The target is the bacterial large ribosomal subunit protein uL10.

Target sequence: MIKSEKQAIIERLQERFQDSAAAICVEFRGVNVEKVTRFRRELQQSAGEYQVVKNTLAKRAIRATRFQALDPLLSGPTGIVFCPTDVAAAAKVVTKFVEDTNGAFAIKGGVVDGALFDAKGIQQVATLPPRQELLARLVAGLQSPISGLVGALQGVIREYVFTLQAVADQRANAAPSE

Starting binder sequence: SMSEEELKMNLKPMALYLKIVIEALEDAIEIYEKMNKKPGISDKQVKKNKKLIKQYKKDRKFAKELLKEVS

Predicted structure:
Amino acid sequence: MIKSEKQAIIERLQERFQDSAAAICVEFRGVNVEKVTRFRRELQQSAGEYQVVKNTLAKRAIRATRFQALDPLLSGPTGIVFCPTDVAAAAKVVTKFVEDTNGAFAIKGGVVDGALFDAKGIQQVATLPPRQELLARLVAGLQSPISGLVGALQGVIREYVFTLQAVADQRANAAPSE
Amino acid sequence: SMSEEELKMNLKPMALYLKIVIEALEDAIEIYEKMNKKPGISDKQVKKNKKLIKQYKKDRKFAKELLKEVS
């Protein structure tokens, strides 16, 4: 591949990243062609796109962008799911495909709004209600599901923040190992 | 028990969900505010819409406060 062809690929990848709210990094080995074709079609319904990438070119494409945190995930046989807007919908399609392929397709993680997520975090994102569903409920005046959901999140969030503070306090009070 | 890094990673999906909820609330507030400005809307419907707007603004404020806690 000549230098001008590599640069063109890098620039196209940069454009796709720029147009995306999120990117999910996946690893694949020996995936059935029919299953991959169906996966691409399902992603297109969520306005997502799957592309196999050369890691050295992808690493160059993400430099100095909000996706630079993807760098450690770009090793081995790598594909990227670009998510223009609805990351939860795209994550659902990816998670289902991982299950359908019995481990031939695996989530490595992703970057959403500049923040790195591991594979477990992407799977949790897949469980979120879609933005359009939340908006439809709110426009219909069904406010109780939203209030209850925010309240439930408060309990979980404060438990994690409390635990992080306790760990930090314990480290500050512990004798240094060196 | 979870490591500090594992706990921080669990907060990231929750922060994302709060952002999605805030955006949906902002959109819904805007829709109802525009509806109240349309000619021909009844006073009864305006009053109903204002109650929803008030509640959604309260929910948005609460979600933003939680988002600050996880950021």
């Amino acid at each position: 591949m000549i230098k001008s062809e590599k640069q063109a690929i890098i620039e196209r990848l940069q454009e796709r990243f720029q147009d995306s709210a999120a990117a999910i990094c996946v690893e694949f080995r020996g995936v059935n062609v029919e299953k991959v074709t169906r996966f691409r079609r399902e992603l297109q319904q969520s306005a997502g796109e799957y592309q196999v990438v050369k890691n050295t070119l992808a690493k160059r494409a993400i430099r100095a962008t909000r996706f630079q945190a993807l760098d450690p995930l770009l090793s081995g046989p790598t594909g990227i799911v670009f998510c223009p807007t609805d990351v939860a919908a795209a994550a659902k399609v990816v998670t289902k495909f991982v299950e359908d392929t019995n481990g031939a397709f695996a989530i490595k993680g992703g970057v959403v709004d500049g923040a790195l997520f591991d594979a477990k975090g992407i799977q949790q994102v897949a469980t979120l209600p879609p933005r359009q569903e939340l908006l439809a409920r709110l426009v219909a005046g069904l406010q109780s599901p939203i209030s209850g959901l925010v309240g439930a999140l408060q309990g979980v969030i404060r438990e994690y923040v409390f635990t992080l503070q306790a760990v930090a306090d314990q480290r500050a009070n512990a004798a240094p190992s060196e | 028990s979870m490591s500090e890094e594992e706990l921080k990673m669990n907060l990231k999906p929750m922060a994302l969900y709060l952002k999605i909820v805030i955006e949906a609330l902002e959109d819904a507030i805007e829709i109802y505010e525009k509806m109240n400005k349309k000619p021909g809307i009844s006073d009864k419907q305006v009053k109903k819409n204002k109650k929803l707007i008030k509640q959604y603004k309260k929910d948005r404020k609460f979600a933003k406060e939680l988002l600050k806690e996880v950021s």

All structures and binding outcomes described here are computed, not measured.

The first substitution is Lys12Arg, in the binder's first helix. Lys12 lies against the target's Phe117 and hydrogen bonds to the backbone of its Leu116. For the Lys12Arg variant, the predicted strength of binding grows. Arginine keeps both interactions and also touches the target's Ala115, so its broad, flat tip probably covers more of this strand while preserving the positive charge. This variant becomes the working design.

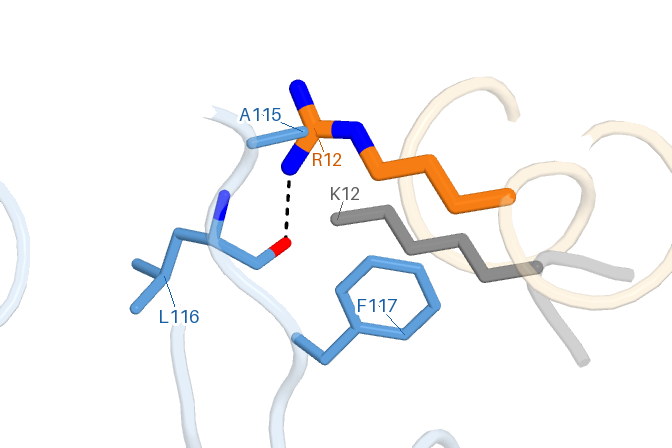
Lys12Arg beside the target's Ala115, Leu116 and Phe117, with the old side chain in gray, the new one in orange and target residues in blue. Dashes in these pictures mark polar contacts in a single prediction; a bond that most other predictions lack is treated as absent in the text.

Met14Leu changes a binder residue that rests on the target's Leu153, Val156 and Ile157. Carrying Met14Leu, the modelled complex appears about as stable as the working design. The shorter leucine holds only Ile157 of the three, while the binder's Phe62 and Leu66 pick up hydrophobic contacts that may compensate. Met14 stays.

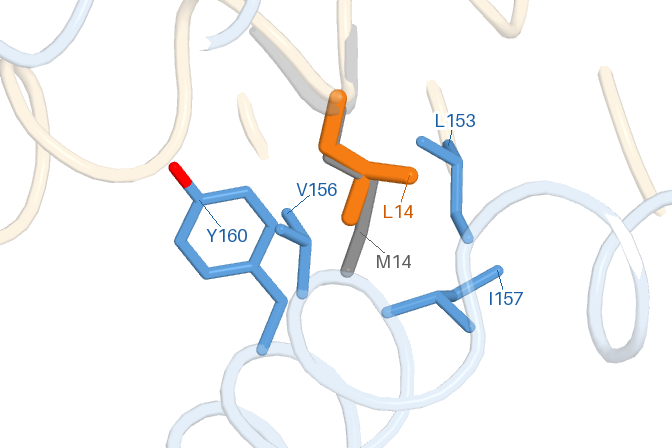
Met14Leu with the target's Leu153, Val156, Ile157 and Tyr160.

Leu18Met sits one turn along the helix, where leucine only grazes the target's Leu149 and Leu153. Predicted binding after Leu18Met is about the same. Methionine just brushes the target's Ile157, so one marginal hydrophobic contact seems to replace another. The working design is unchanged.

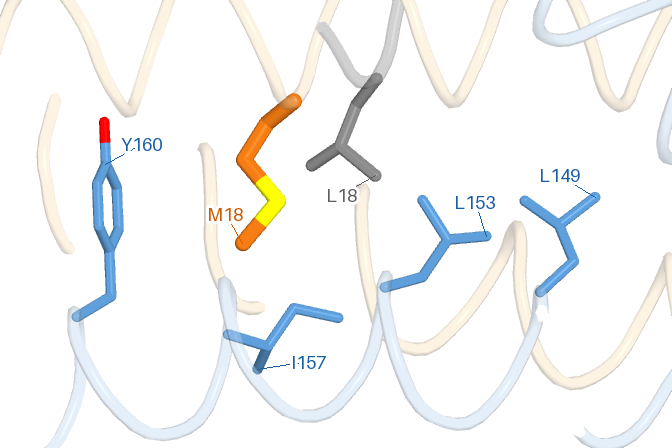
Leu18Met with the target's Leu149, Leu153, Ile157 and Tyr160.

Met9Leu replaces a binder side chain lying against the target's Leu116 and Asp118. For the Met9Leu variant, the computed strength of binding persists. Leucine keeps Asp118 and trades Leu116 for neighbouring Phe117, suggesting that either nonpolar chain can cover this patch. Met9 is retained.

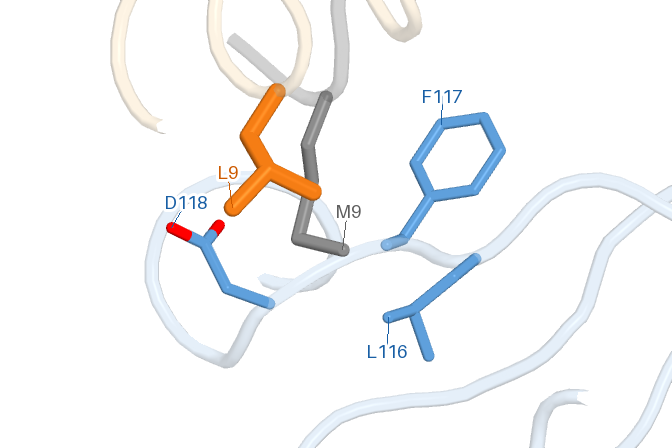
Met9Leu near the target's Leu116, Phe117 and Asp118, with the old binder laid onto the new pose.

Met9His puts a ring in place of the same methionine, again beside the target's Leu116 and Asp118. Carrying Met9His, the complex appears far less stable than the working design in the prediction. No reliable bound arrangement emerges, so there are no new contacts to inspect. Since leucine is tolerated, histidine may be too polar or the wrong shape for this spot. It is discarded.

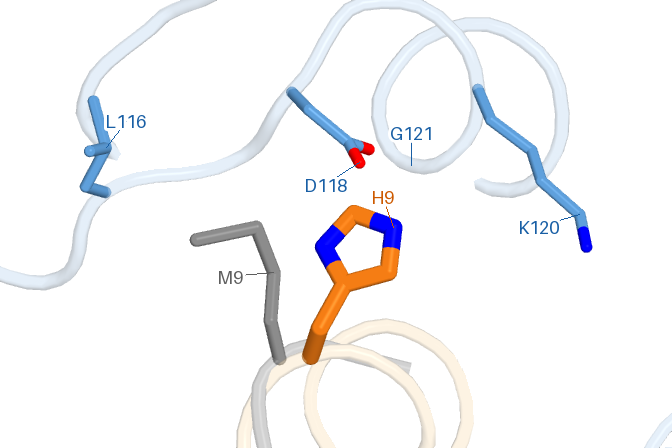
Met9His laid onto the earlier design's pose, near the target's Leu116, Asp118, Lys120 and Gly121.

Pro13Val alters a residue in the binder's first helix that touches the target's Phe117, Gly121 and Gln124. Binding after Pro13Val is predicted to be stronger. Valine keeps Phe117 and Gln124 and reaches the target's Leu128, while the binder's Asn10 gains a hydrogen bond to Gln124. Valine also has the backbone NH that proline lacks, so a more regular helix may contribute alongside the new hydrophobic contact. Val13 joins Arg12 in the working design.

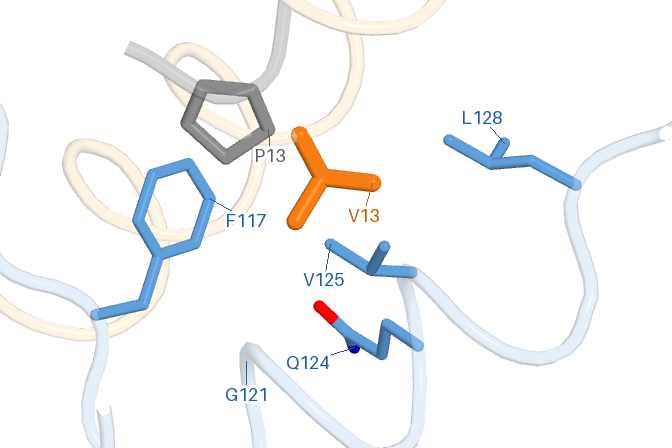
Pro13Val with the target's Phe117, Gly121, Gln124, Val125 and Leu128.

Arg12Lys/Val13Pro/Tyr17Phe restores two starting residues and removes a hydroxyl group. In the working design, Arg12 binds the target's Leu116 and Phe117, Val13 meets its Phe117, Gln124 and Leu128, and Tyr17 nestles among its Leu128, Pro129, Leu149 and Leu153. For this variant, the predicted strength of binding shrinks. Phenylalanine keeps all of tyrosine's partners, but position 13 loses Leu128 and the binder's Asn10 loses its hydrogen bond. Undoing two earlier gains could account for the decline, leaving the effect of Tyr17Phe itself unknown. None of the three is kept.

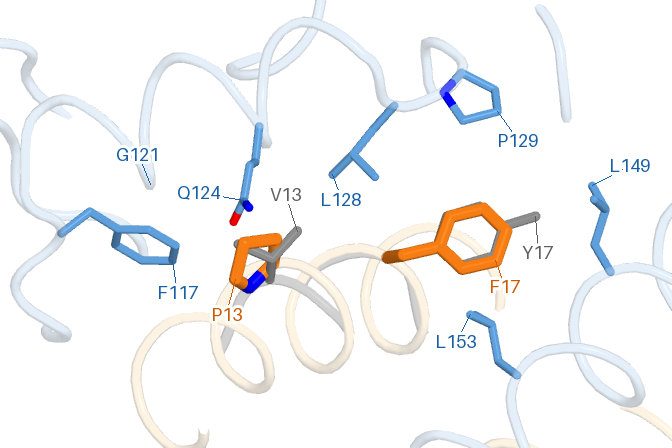
Tyr17Phe and Val13Pro with the target's Phe117, Gly121, Gln124, Leu128, Pro129, Leu149 and Leu153.

Asp59Glu lengthens an acidic side chain in the binder's second helix that hydrogen bonds to the target's Ser147. Carrying Asp59Glu, the modelled complex appears as stable as the working design. Glutamate still touches Ser147 but without the hydrogen bond, which may have been worth little because water can satisfy such polar groups too. Asp59 remains.

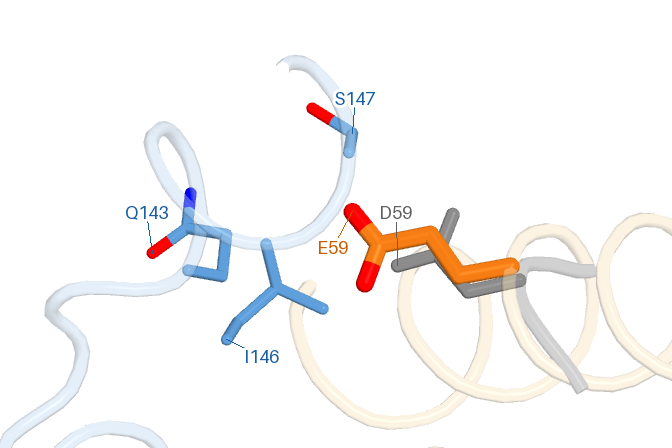
Asp59Glu with the target's Gln143, Ile146 and Ser147.

Met14Leu/Tyr32Leu/Phe62Glu changes both binder helices. Met14 lies on the target's Leu153, Val156, Ile157 and Tyr160. Tyr32 rests on the target's Val139 and hydrogen bonds to its backbone, and Phe62 covers the target's Val150, Gly151 and Gln154. Predicted binding after Met14Leu/Tyr32Leu/Phe62Glu is stronger.

All three new residues touch less: Leu14 keeps Ile157 and Tyr160, Leu32 skims Val139, and Glu62 skims Val150. Nearby, the binder's Ile31 now meets Val139, and its Leu66 shifts from Val150 to Leu153. Smaller side chains may let the helices settle differently, but the contacts give no clear explanation. Met14Leu alone was neutral in an earlier design and the other two are not isolated, so no single substitution earns the credit. All three enter the working design.

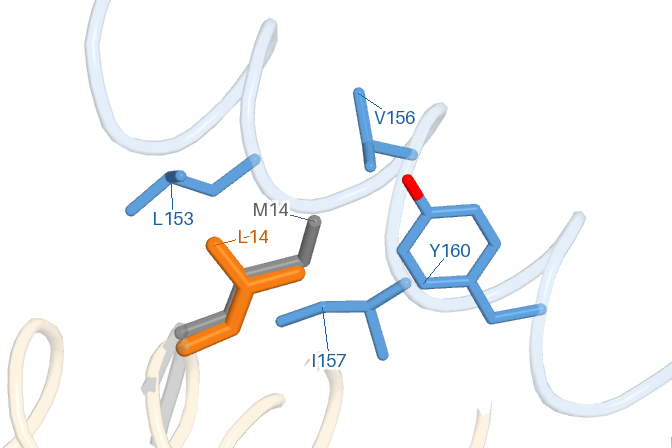
Met14Leu, one of this variant's substitutions, with the target's Leu153, Val156, Ile157 and Tyr160.

Ile31Ser affects a binder residue that sits against the target's Leu135 and Val139. For the Ile31Ser variant, the expected strength of binding shrinks. Serine loses Leu135 and hardly reaches Val139. A small polar group probably leaves these greasy side chains uncovered, and Ile31 stays.

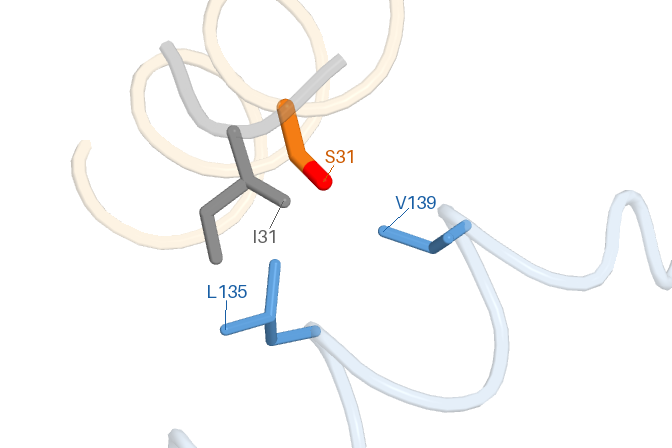
Ile31Ser with the target's Leu135 and Val139.

Leu52Ile swaps isomers in the binder's second helix, where leucine lies over Gly141 in a target loop. Carrying Leu52Ile, the computed complex appears less stable than the working design. Isoleucine makes no consistent contact with the target, and distant contacts from the binder's Glu4 and Lys8 also vanish. Branching next to the backbone may deny isoleucine the reach of leucine, and it suits a helix less well. Leu52 is retained.

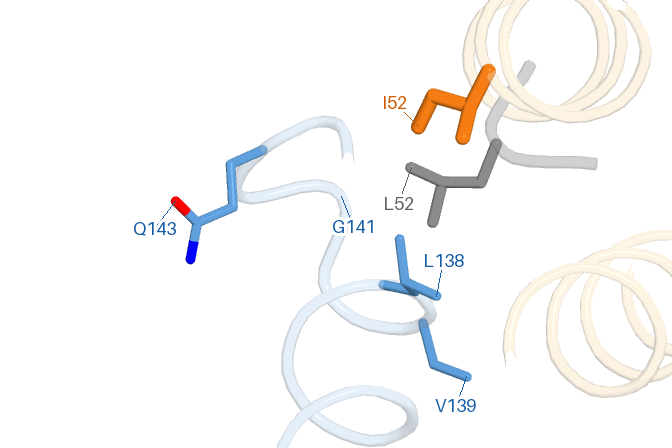
Leu52Ile with the target's Leu138, Val139, Gly141 and Gln143.

Tyr17Val removes the binder's aromatic ring from among the target's Leu128, Pro129, Leu149 and Leu153. Binding after Tyr17Val is predicted to be weaker. Valine touches only Leu128, and the hydrogen bond from the binder's Asn10 to the target's Gln124 disappears. It seems to take a large side chain to bridge the target's loop and the helix opposite, so the working design keeps Tyr17.

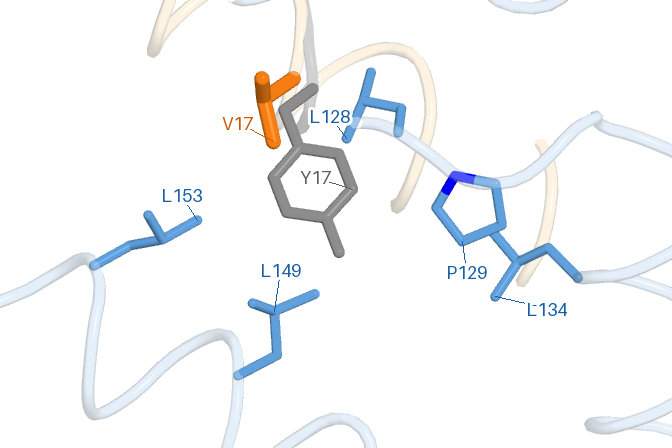
Tyr17Val with the target's Leu128, Pro129, Leu134, Leu149 and Leu153.

Leu11Trp/Glu23Leu/Ala28Pro falls entirely within the binder's first helix. Leu11 contacts the target's Ile157, Tyr160 and Val161, Glu23 forms a salt bridge with its Arg131, and Ala28 sits against its Leu138. For this variant, the predicted strength of binding shrinks sharply, and no dependable docked structure results. Tryptophan may be too bulky, leucine cannot pair with arginine's charge, and proline can kink a helix. Their effects cannot be separated, and all three are dropped.

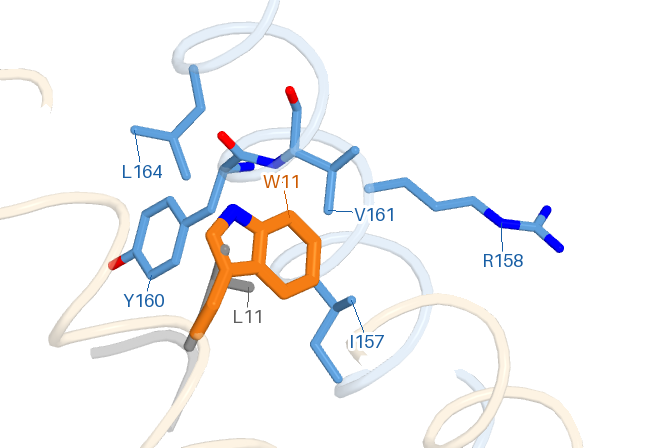
Leu11Trp laid onto the earlier design's pose, near the target's Ile157, Arg158, Tyr160, Val161 and Leu164.

Glu4Asp shortens a residue near the binder's N-terminus that touches the target's Leu164 and forms a salt bridge with its Arg171. Carrying Glu4Asp, the modelled complex appears about as stable as the working design. Aspartate has no lasting contact with the target, which suggests that this salt bridge at the edge of the interface contributes little. Glu4 stays.

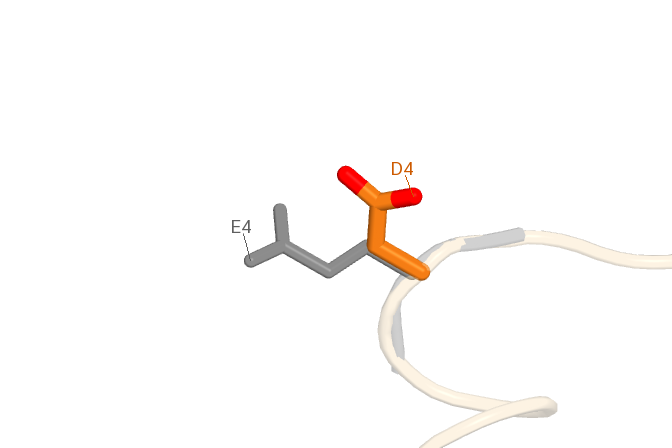
Glu4Asp with the old binder laid onto the new pose and no target residue close enough to draw.

Leu25Gly strips away a binder side chain that leans on the target's Leu138. Computed binding after Leu25Gly is about the same. Glycine scarcely touches Leu138, but the binder's Leu32 closes onto the target's Val139 and its Asp59 hydrogen bonds to the backbone of the target's Ile146. These adjustments may offset the lost packing. Leu25 remains in the working design.

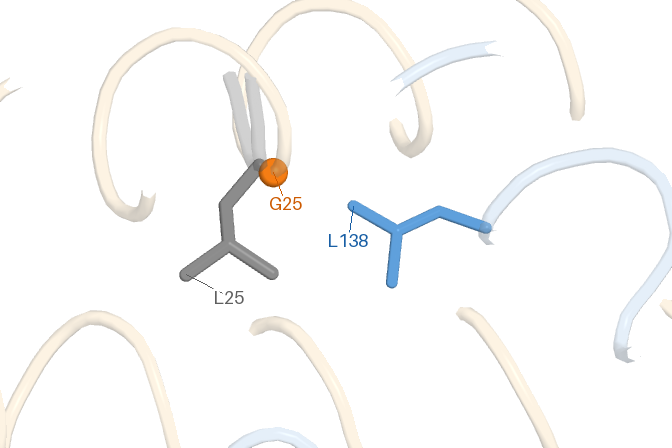
Leu25Gly with the target's Leu138.

Leu18Met returns in the current working design, where the binder's Leu18 now rests on the target's Ile157. For the Leu18Met variant, the predicted strength of binding grows. Methionine settles against the target's Leu153, a contact it did not make when the same substitution was neutral. Several binder residues have changed since then, and the shorter Leu14 one turn away may leave room for a flexible chain to reach this surface. Met18 is carried forward.

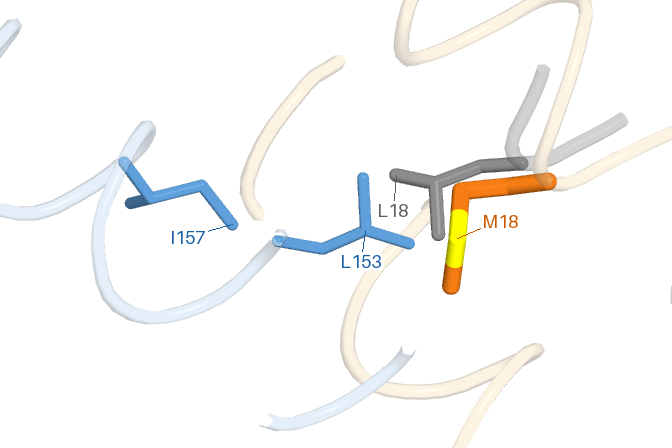
Leu18Met with the target's Leu153 and Ile157.

Val21Ile enlarges a binder residue that lightly touches the target's Leu134, Ile146 and Leu149. Carrying Val21Ile, the modelled complex appears less stable than the working design. Isoleucine presses on Leu149, and the binder's Lys8 and Leu11 gain contacts too, so the contacts do not explain the decline. The extra carbon may crowd a site that valine already fits. Val21 stays.

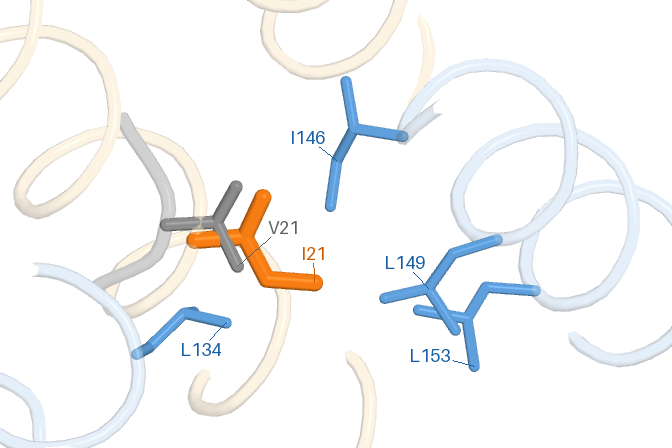
Val21Ile with the target's Leu134, Ile146, Leu149 and Leu153.

The best design overall is Lys12Arg/Pro13Val/Met14Leu/Leu18Met/Tyr32Leu/Phe62Glu. It has a confidently modelled interface and is predicted to bind far better than the starting binder.

Final binder sequence: SMSEEELKMNLRVLALYMKIVIEALEDAIEILEKMNKKPGISDKQVKKNKKLIKQYKKDRKEAKELLKEVS

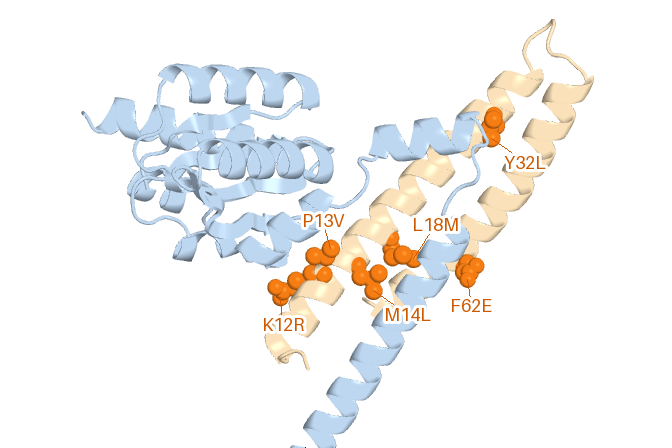
The final complex, with the target in pale blue, the binder in pale orange and side chains that differ from the start as orange spheres.

For this target, the predictions favor a long, largely hydrophobic helical face, supported by a second helix. At one end, they favor methionine or leucine at binder position 9, arginine at 12 against the target's Leu116 and Phe117, and valine at 13 reaching the target's Leu128. In the middle, they favor a large aromatic at 17 between the target's loop and helix, valine at 21, and, with the final set of neighbours, methionine at 18 on the target's Leu153. Farther along, the binder's Ile31 covers the target's Leu135 and Val139, and its Leu52 reaches the target's Gly141. The binder's Glu23 and Asp27 pair with the target's Arg131, though neither is tested alone.

The predictions are more forgiving at binder positions 4, 25 and 59, and they favor giving up the aromatics at 32 and 62 in combination with Leu14. They disfavor histidine at 9, proline at 13, a small side chain at 17, serine at 31, isoleucine at 21 or 52, and especially the combination Leu11Trp/Glu23Leu/Ala28Pro. Across these variants, side chains that fit the target's hydrophobic patches seem to matter more to predicted binding than extra bulk or polar bonds at the rim.